The target was a glycosyltransferase family 2 protein from Proteus mirabilis, possibly just one domain of it. The site was a mostly helical surface, with nonpolar side chains lying between an acidic and a basic residue. The binder was an antibody Fv. Every structure and outcome here reflects how a prediction model saw the interface, and none was measured in a lab.

Target sequence: MITIITPAFNAEFFLEELYINLKPILSNEISWIIVNDKSTDNTFSMINSLCLRDSNIHGYHLDKNYGPHYARYFGVSKAKTKYIFLLDADDYYTQTALMHLLLLY

Starting binder: VH: EVKLVESGGGLVKPGGSLKLSCAASGFTFSNYNMSWVRQTPEKRLEWVATINKDGDKIYSLDSVKGRFTFFRDNARNTLYLQMSSLRSEDTAMYFCSRVDADLTFEYWGQGTLVTVSS VL: DVLMTQTPLSLPVGLGDQASISCRSSQSLRLFRGEYLLEWYLQKPGQSPKLLIYKASNRASGVPDRFSGSGSGTDFTLKISRVEAEDLGVYYCFQALHVPQTFGGGTKLEIK

Structure prediction before any mutation:
């Protein structure tokens, strides 16, 4: 029912914490789209590995760096759910805070 | 019991085509990503592709892109590999495997042999 | 592509000896802090490969505790503390982090 959209540029140090906090809430009804904005660090491999590990995670790799606004719009265009939650790679929410925010939808 | 059975292998000339199948049973097929791994006559193992549970995301070797098409039929519990423009270096035993937690291959089929030879 | 280099290519051992197999990757296999996507597989003659170790050091279900994996970053080791006749076959390391995912060239364990 909800798609979480995260633009990612050189996010290798942020994705671990973000995944740990999102993992328990991802489900058939709550999915995560990560849009790689042509990163130059390990973000590319990390996104691919997360997608292969968790079927509720979807990754897209842009062919150049378009900036976070374009990456968000691209992610929204790929979402199949009615509700969208925009979450930046460097946002720091606890698992409880994320669940509370998502339940308000 | 998890069971994977590959079929469709055979002898084919360079430039030819084959369609491989992997029949799955003993688990909910539509919940799992699936991979193709091949083993050459020299016993080298080579990951070929992974297809996600919904069939809409495919990761594969660059050397097979444009020649191999990967798809699945979740209603029939079957994974497919359509091969075309086959080359001698595609000669291998082709295994399918379920992708398990932490990107592991705990379950493999017995393989189906593809031989590309003049 | 990530190159996986195994040494030795062939390892003759006596029964009850310790065996040690090295796998080196051309790029780091770190997904997260302390988590390396390095796996070990054993292929016995006439069989499909079998998972032994995942995430560098975790034994798969049903794998005897004489098998242990270690290492980090780019350097990994599989050890067999007391080789048994059933351990013979070809051992492969595998990196699951980078696409294309890649296997090492294999190490054939031979009983003297």
């Amino acid at each position: 029912m909800i798609t979480i959209i995260t633009p990612a540029f050189n996010a290798e140090f942020f994705l671990e914490e973000l995944y740990i906090n999102l993992k328990p809430i991802l489900s058939n009804e709550i999915s995560w789209i990560i849009v790689n904005d042509k990163s130059t660090d390990n973000t590319f491999s990390m996104i691919n590995s997360l997608c292969l590990r968790d079927s509720n995670i979807h990754g897209y790799h842009l062919d150049k760096n378009y900036g976070p606004h374009y990456a968000r719009y691209f992610g929204v265009s790929k979402a199949k759910t009615k509700y969208i939650f925009l979450l930046d790679a460097d946002d720091y929410y606890t698992q409880t805070a994320l669940m509370h925010l998502l339940l308000l939808y | 019991e998890v069971k994977l059975v590959e079929s469709g292998g055979g002898l084919v000339k360079p430039g030819g085509s084959l369609k491989l199948s992997c029949a799955a049973s003993g688990f909910t097929f539509s919940n799992y990503n699936m991979s193709w791994v091949r083993q050459t006559p020299e016993k080298r193992l080579e990951w070929v592709a992974t297809i996600n549970k919904d069939g809409d995301k495919i990761y594969s070797l660059d050397s097979v892109k444009g020649r191999f098409t990967f798809f699945r039929d979740n209603a029939r519990n079957t994974l497919y590999l359509q091969m075309s423009s086959l080359r001698s270096e595609d000669t291998a035993m082709y295994f399918c495997s379920r992708v398990d937690a932490d990107l592991t291959f705990e379950y493999w089929g017995q393989g189906t042999l593809v031989t590309v030879s003049s | 592509d990530v190159l996986m280099t195994q040494t030795p290519l062939s390892l003759p051992v006596g029964l009850g000896d310790q065996a040690s197999i090295s796998c080196r990757s051309s790029q780091s296999l770190r997904l997260f802090r302390g988590e390396y996507l390095l796996e070990w597989y054993l292929q016995k003659p006439g069989q499909s490969p079998k998972l032994l170790i995942y995430k560098a050091s975790n034994r798969a279900s049903g794998v005897p505790d004489r098998f242990s994996g270690s290492g980090s970053g780019t350097d990994f080791t599989l050890k067999i503390s007391r080789v048994e006749a059933e351990d013979l076959g070809v051992y492969y390391c595998f990196q699951a982090l980078h696409v294309p995912q890649t296997f090492g060239g294999g190490t054939k364990l031979e009983i003297k």

Residues are numbered sequentially along each chain, not by an antibody scheme. H: and L: mark the heavy and light chains, and residues without a prefix belong to the target. At the start, CDR-L1 covered Glu16, Tyr19 and Met46, and CDR-L3 met Ser45. The heavy chain lay against Asn48, Ser49, Leu52 and Ser55, while H:Asp102 and L:Glu35 formed salt bridges with Arg53. Each variant was built on the parent sequence, the best design up to that point, and compared with it.

Consider L:Ser28 to Thr in CDR-L1, which left predicted binding about the same. Neither side chain made steady contact with the target, so the added methyl group apparently had little to act on. The replacement was not kept.

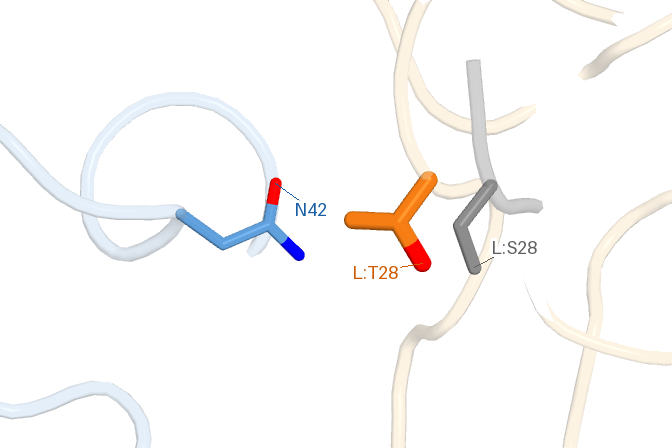
L:Ser28 to Thr near Asn42, with the old side chain gray, the new one orange and the target blue. Throughout, dashed lines are the polar contacts of just the one model drawn; the text counts only contacts that most of the models share.

For binding to the target, L:Val99 to Thr in CDR-L3 was predicted to be roughly neutral. Both of these similarly shaped residues only grazed Asn48. Elsewhere, L:Arg30 lost its salt bridge to Glu16 at no evident cost. The parent sequence stayed.

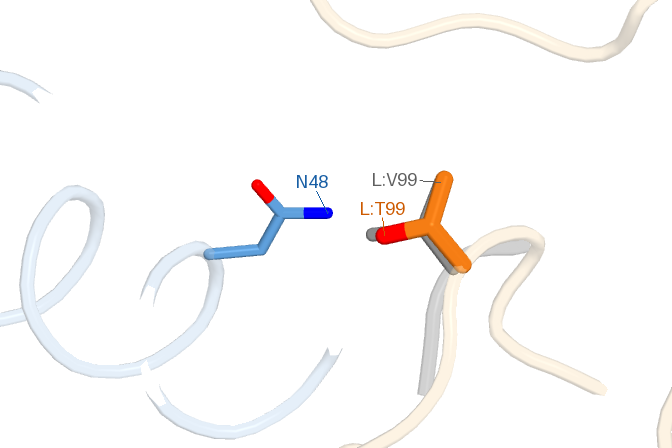
L:Val99 to Thr, with Asn48.

Assuming the binder acquired L:Leu97 to Val in CDR-L3, the complex was expected to be far less stable. Leucine had rested against Ser45, and with valine the binder could not be placed reliably. Valine is shorter and branches next to the backbone, so it may have failed to reach the helix. It was dropped.

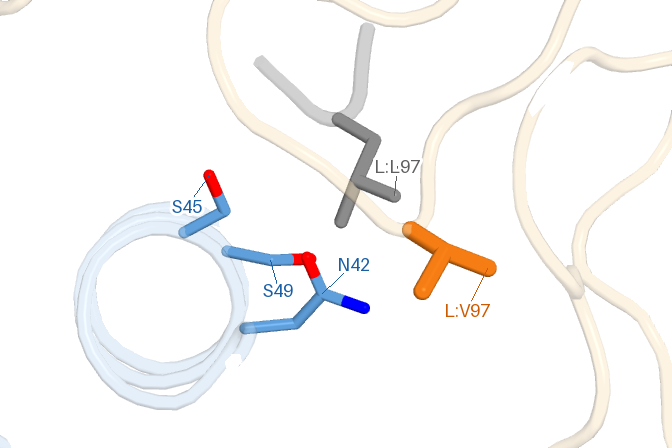
L:Leu97 to Val, with Asn42, Ser45 and Ser49.

With L:Leu31 to Ile, L:Ala96 to Thr and L:Val99 to Gln in place, the binder was predicted to underperform the parent sequence. L:Leu31 in CDR-L1 had packed against Met46, while the two CDR-L3 residues had brushed Ser49 and Asn48, respectively. The new pose was uncertain, and no single replacement could be blamed. None was kept.

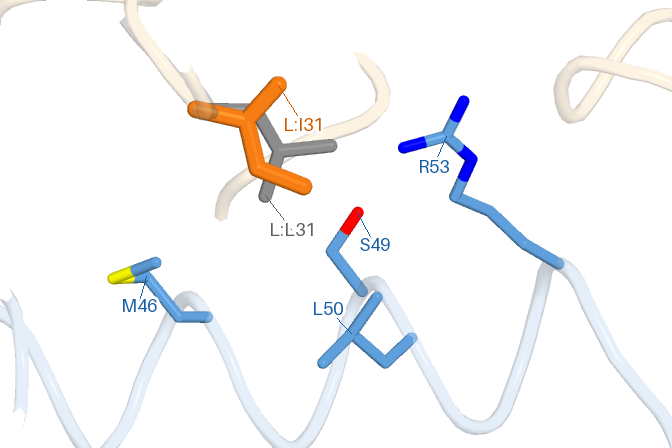
L:Leu31 to Ile, with Met46, Ser49, Leu50 and Arg53.

Relative to the parent sequence, L:Arg30 to Gln, L:Phe32 to Val and L:Leu97 to Ser greatly weakened the modelled association. Together they removed the charge paired with Glu16, the CDR-L1 ring lying on Glu16, Tyr19 and Met46, and the leucine at Ser45. No dependable pose emerged to separate these losses, and all were discarded.

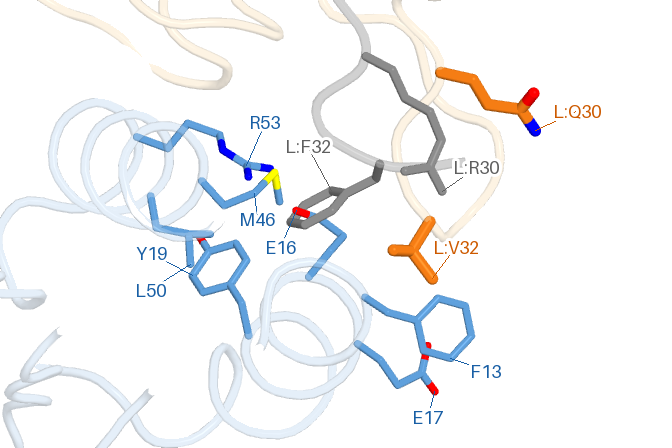
L:Phe32 to Val and L:Arg30 to Gln, with target residues including Glu16, Tyr19 and Met46.

Consider H:Tyr59 to Phe in CDR-H2, which worsened predicted binding. Tyrosine had packed against Asn48 and Leu52, whereas the variant had no well-defined pose. Only the hydroxyl was removed, suggesting that a polar tip suited the spot beside Asn48, although the parent sequence showed no hydrogen bond there. Tyrosine stayed.

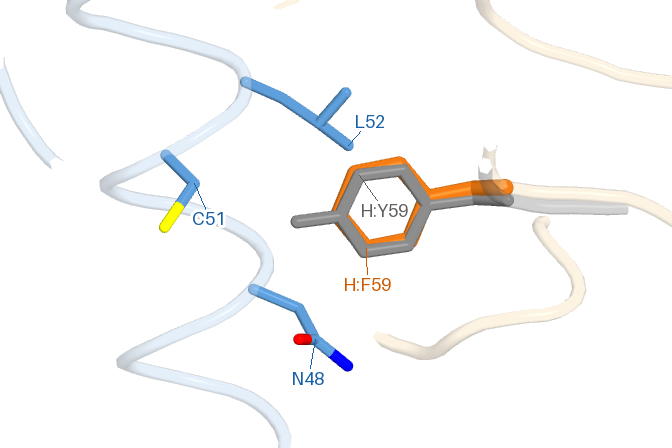
H:Tyr59 to Phe, with Asn48, Cys51 and Leu52.

For binding to the target, L:Gln101 to Tyr in CDR-L3 was predicted to be highly favorable. Glutamine had made no steady contact, and tyrosine touched Asn48 and Leu52 only lightly. Elsewhere, H:Tyr59 gained a hydrogen bond to Asn48 and L:Leu31 settled against Ser49. However, H:Tyr59 slipped off Leu52, H:Leu103 left Ser49, and L:Lys55 came near the like-charged Arg53. The ring may have helped by reseating the surrounding loops, since its own contacts hardly explained the gain. This variant became the parent sequence.

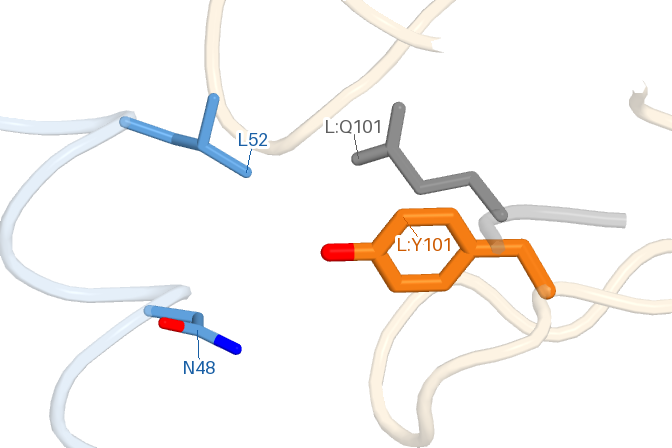
L:Gln101 to Tyr, with Asn48 and Leu52.

Assuming the binder acquired L:Arg33 to Gly in CDR-L1, the complex was expected to be much less stable. The arginine's backbone had hydrogen-bonded to Glu16. Glycine can make that bond too, but its flexibility and lack of a side chain may have unsettled the loop, and the pose became unreliable. It was not kept.

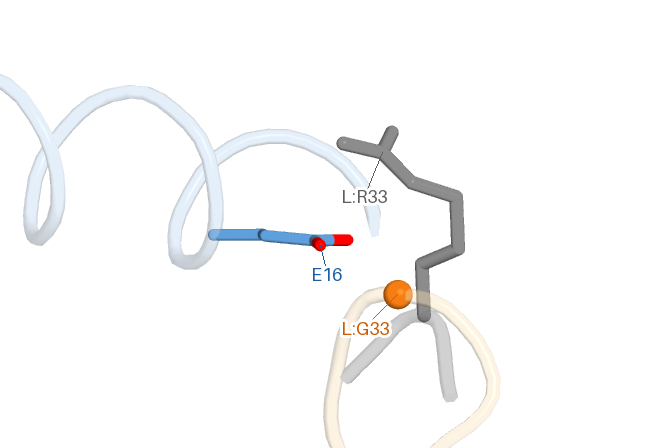
L:Arg33 to Gly, with Glu16.

With L:Val99 to Thr in place, now alongside L:Tyr101, the binder was predicted to outbind the parent sequence. Valine had by then come to pack against Phe44, whereas threonine just skimmed Phe44 and Asn48, and H:Tyr59 lost its hydrogen bond to Asn48. These contacts did not explain the gain, but the earlier neutral result showed that the effect depended on the surrounding sequence. Threonine was carried forward.

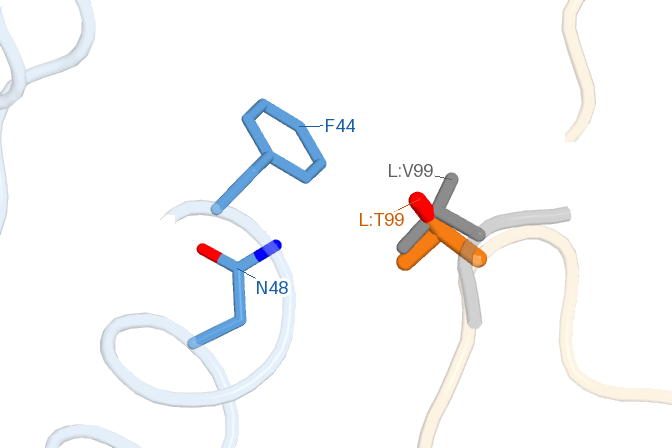
L:Val99 to Thr, with Phe44 and Asn48.

Relative to the parent sequence, H:Leu103 to Gln, L:Leu97 to Phe and L:Thr99 to Ile barely altered the modelled association. In CDR-H3, firm packing on Leu52 faded to a light touch. Phenylalanine extended the contact at Ser45 to Asn42 and Met46, and isoleucine pressed against Asn48. H:Asn33 regained a hydrogen bond to the Leu52 backbone, and H:Tyr59 returned to that residue. Gains and losses may have cancelled, and the set was not adopted.

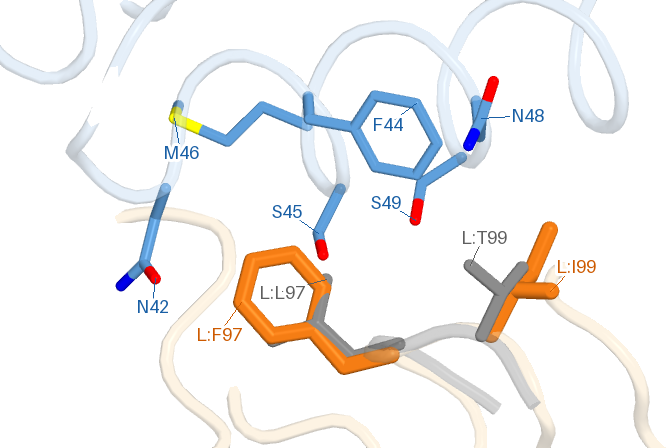
L:Leu97 to Phe and L:Thr99 to Ile, with target residues including Asn42, Ser45, Met46 and Asn48.

Consider L:Arg33 to Thr, which sharply worsened predicted binding. No trustworthy pose remained in which to look for the backbone bond to Glu16. Threonine is less flexible than glycine, so loop flexibility alone seemed unlikely to explain both results. Arginine stayed.

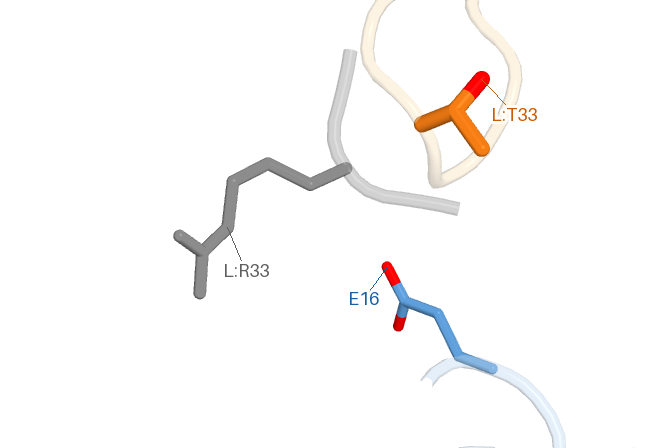
L:Arg33 to Thr, with Glu16.

For binding to the target, L:Arg33 to Val was predicted to make little difference. Valine preserved the backbone bond and also packed against Glu16, while the L:Arg30 salt bridge disappeared. Position 33 thus appeared not to need a charge. It may have needed nonpolar bulk, which valine and the stem of arginine supply better than threonine or glycine. The parent sequence was unchanged.

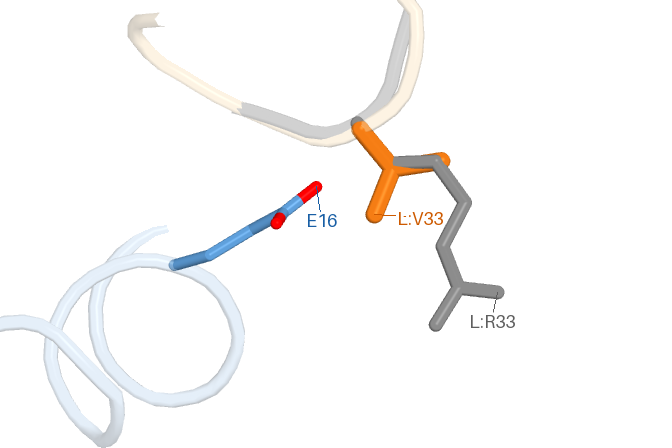
L:Arg33 to Val, with Glu16.

Assuming the binder acquired L:Thr99 to Ile alone, the complex was expected to be less stable. Isoleucine packed against Phe44, which threonine had only grazed, but H:Tyr59 came off Asn48 and L:His98 lost its hydrogen bond to Ser45. The extra bulk may have displaced these neighbors. Threonine was retained.

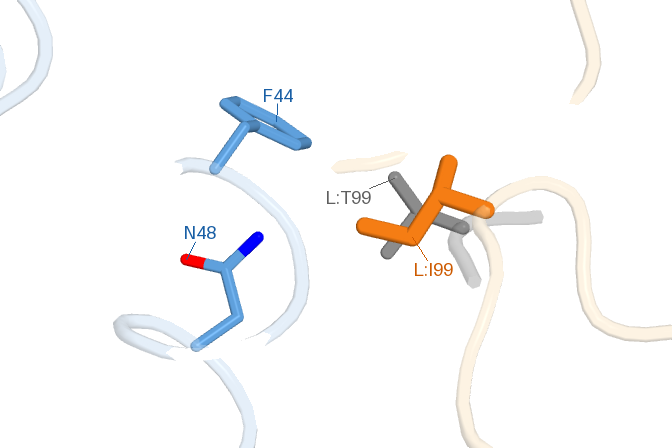
L:Thr99 to Ile, with Phe44 and Asn48.

With L:Arg30 to Ala in place, the binder was predicted to roughly match the parent sequence. The salt bridge to Glu16 vanished, and alanine made no lasting contact. Charge pairs exposed to water often contribute little, which could explain why this one was repeatedly dispensable. Alanine was not adopted.

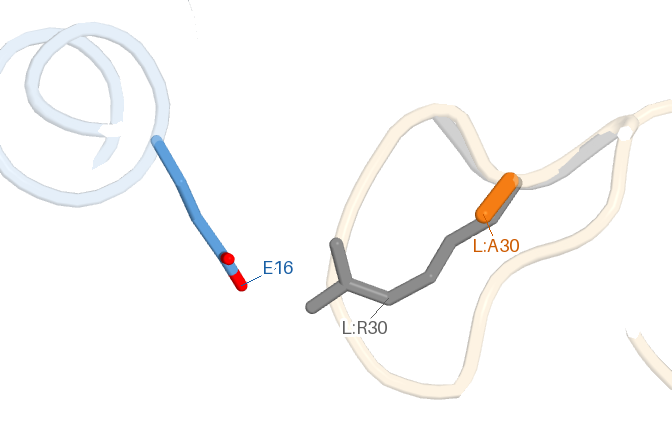
L:Arg30 to Ala, with Glu16.

Relative to the parent sequence, L:Phe32 to Pro greatly weakened the modelled association. The ring had nestled among Glu16, Tyr19, Met46 and Leu50, and without it the binder's position was uncertain. Proline probably left this largely nonpolar patch uncovered, and may also have distorted the backbone next to L:Arg33. It was discarded.

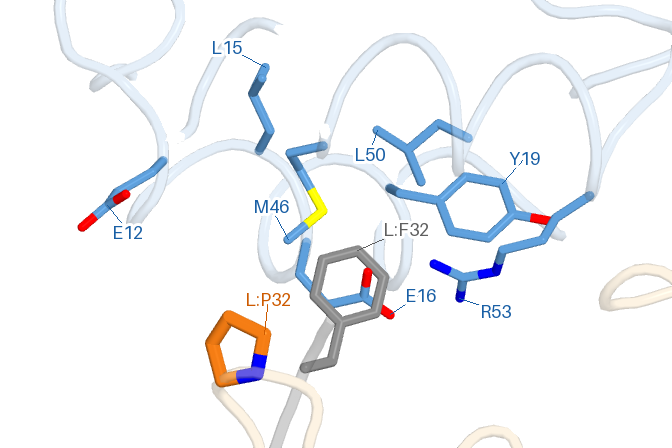
L:Phe32 to Pro, with target residues including Glu16, Tyr19, Met46 and Leu50.

Consider H:Thr104 to Ser, H:Glu106 to Ala and L:Leu97 to Phe, which together improved predicted binding. The two CDR-H3 positions had no steady target contact before or after. Phenylalanine again spread from Ser45 onto Asn42 and Met46, and H:Tyr59 regained its packing on Leu52. The broader ring was a plausible contributor, but it was never tried alone, and the heavy-chain replacements could have acted indirectly. All three entered the parent sequence.

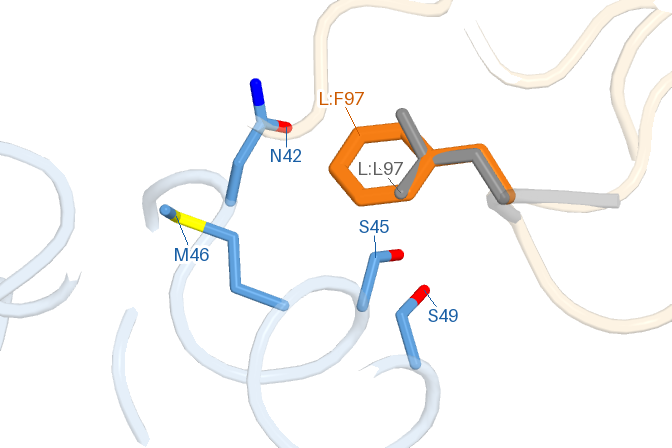
L:Leu97 to Phe, with Asn42, Ser45, Met46 and Ser49.

For binding to the target, L:His98 to Asn in CDR-L3 was predicted to be highly unfavorable. Histidine had hydrogen-bonded to Ser45, while asparagine held no steady contact. An amide can also form hydrogen bonds, but this shorter one probably lacked the reach or geometry. Histidine stayed.

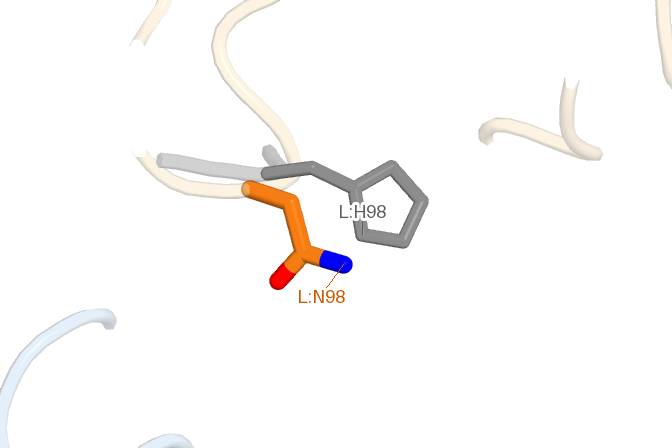
L:His98 to Asn, with the old binder laid onto the new pose and no target residue close enough to draw.

The best design overall carried L:Gln101 to Tyr, L:Val99 to Thr, L:Leu97 to Phe, H:Thr104 to Ser and H:Glu106 to Ala. It was predicted to bind far better than the starting binder, and its interface was modelled with confidence.

Final binder: VH: EVKLVESGGGLVKPGGSLKLSCAASGFTFSNYNMSWVRQTPEKRLEWVATINKDGDKIYSLDSVKGRFTFFRDNARNTLYLQMSSLRSEDTAMYFCSRVDADLSFAYWGQGTLVTVSS VL: DVLMTQTPLSLPVGLGDQASISCRSSQSLRLFRGEYLLEWYLQKPGQSPKLLIYKASNRASGVPDRFSGSGSGTDFTLKISRVEAEDLGVYYCFQAFHTPYTFGGGTKLEIK

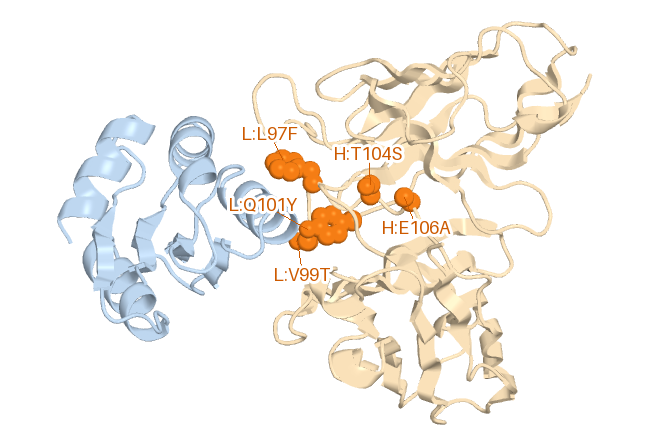
The final complex, with the target pale blue, the binder pale orange and side chains that differ from the start as orange spheres.

For this target, the predictions favored large nonpolar side chains on the helical face: L:Phe32 over Leu15, Glu16, Tyr19, Met46 and Leu50, and leucine or probably phenylalanine at L:97 against Ser45. They also favored L:His98 bonding to Ser45, the hydroxyl-bearing H:Tyr59 at Asn48 and Leu52, and arginine or valine at L:33, with its backbone bonded to Glu16. L:Tyr101 and, alongside it, L:Thr99 were preferred despite little direct contact. H:Asp102 and L:Glu35 remained paired with Arg53 but were never varied, while the charge at L:30 appeared optional. The predictions argued against proline at L:32, glycine or threonine at L:33, valine at L:97, asparagine at L:98, isoleucine at L:99 and phenylalanine at H:59.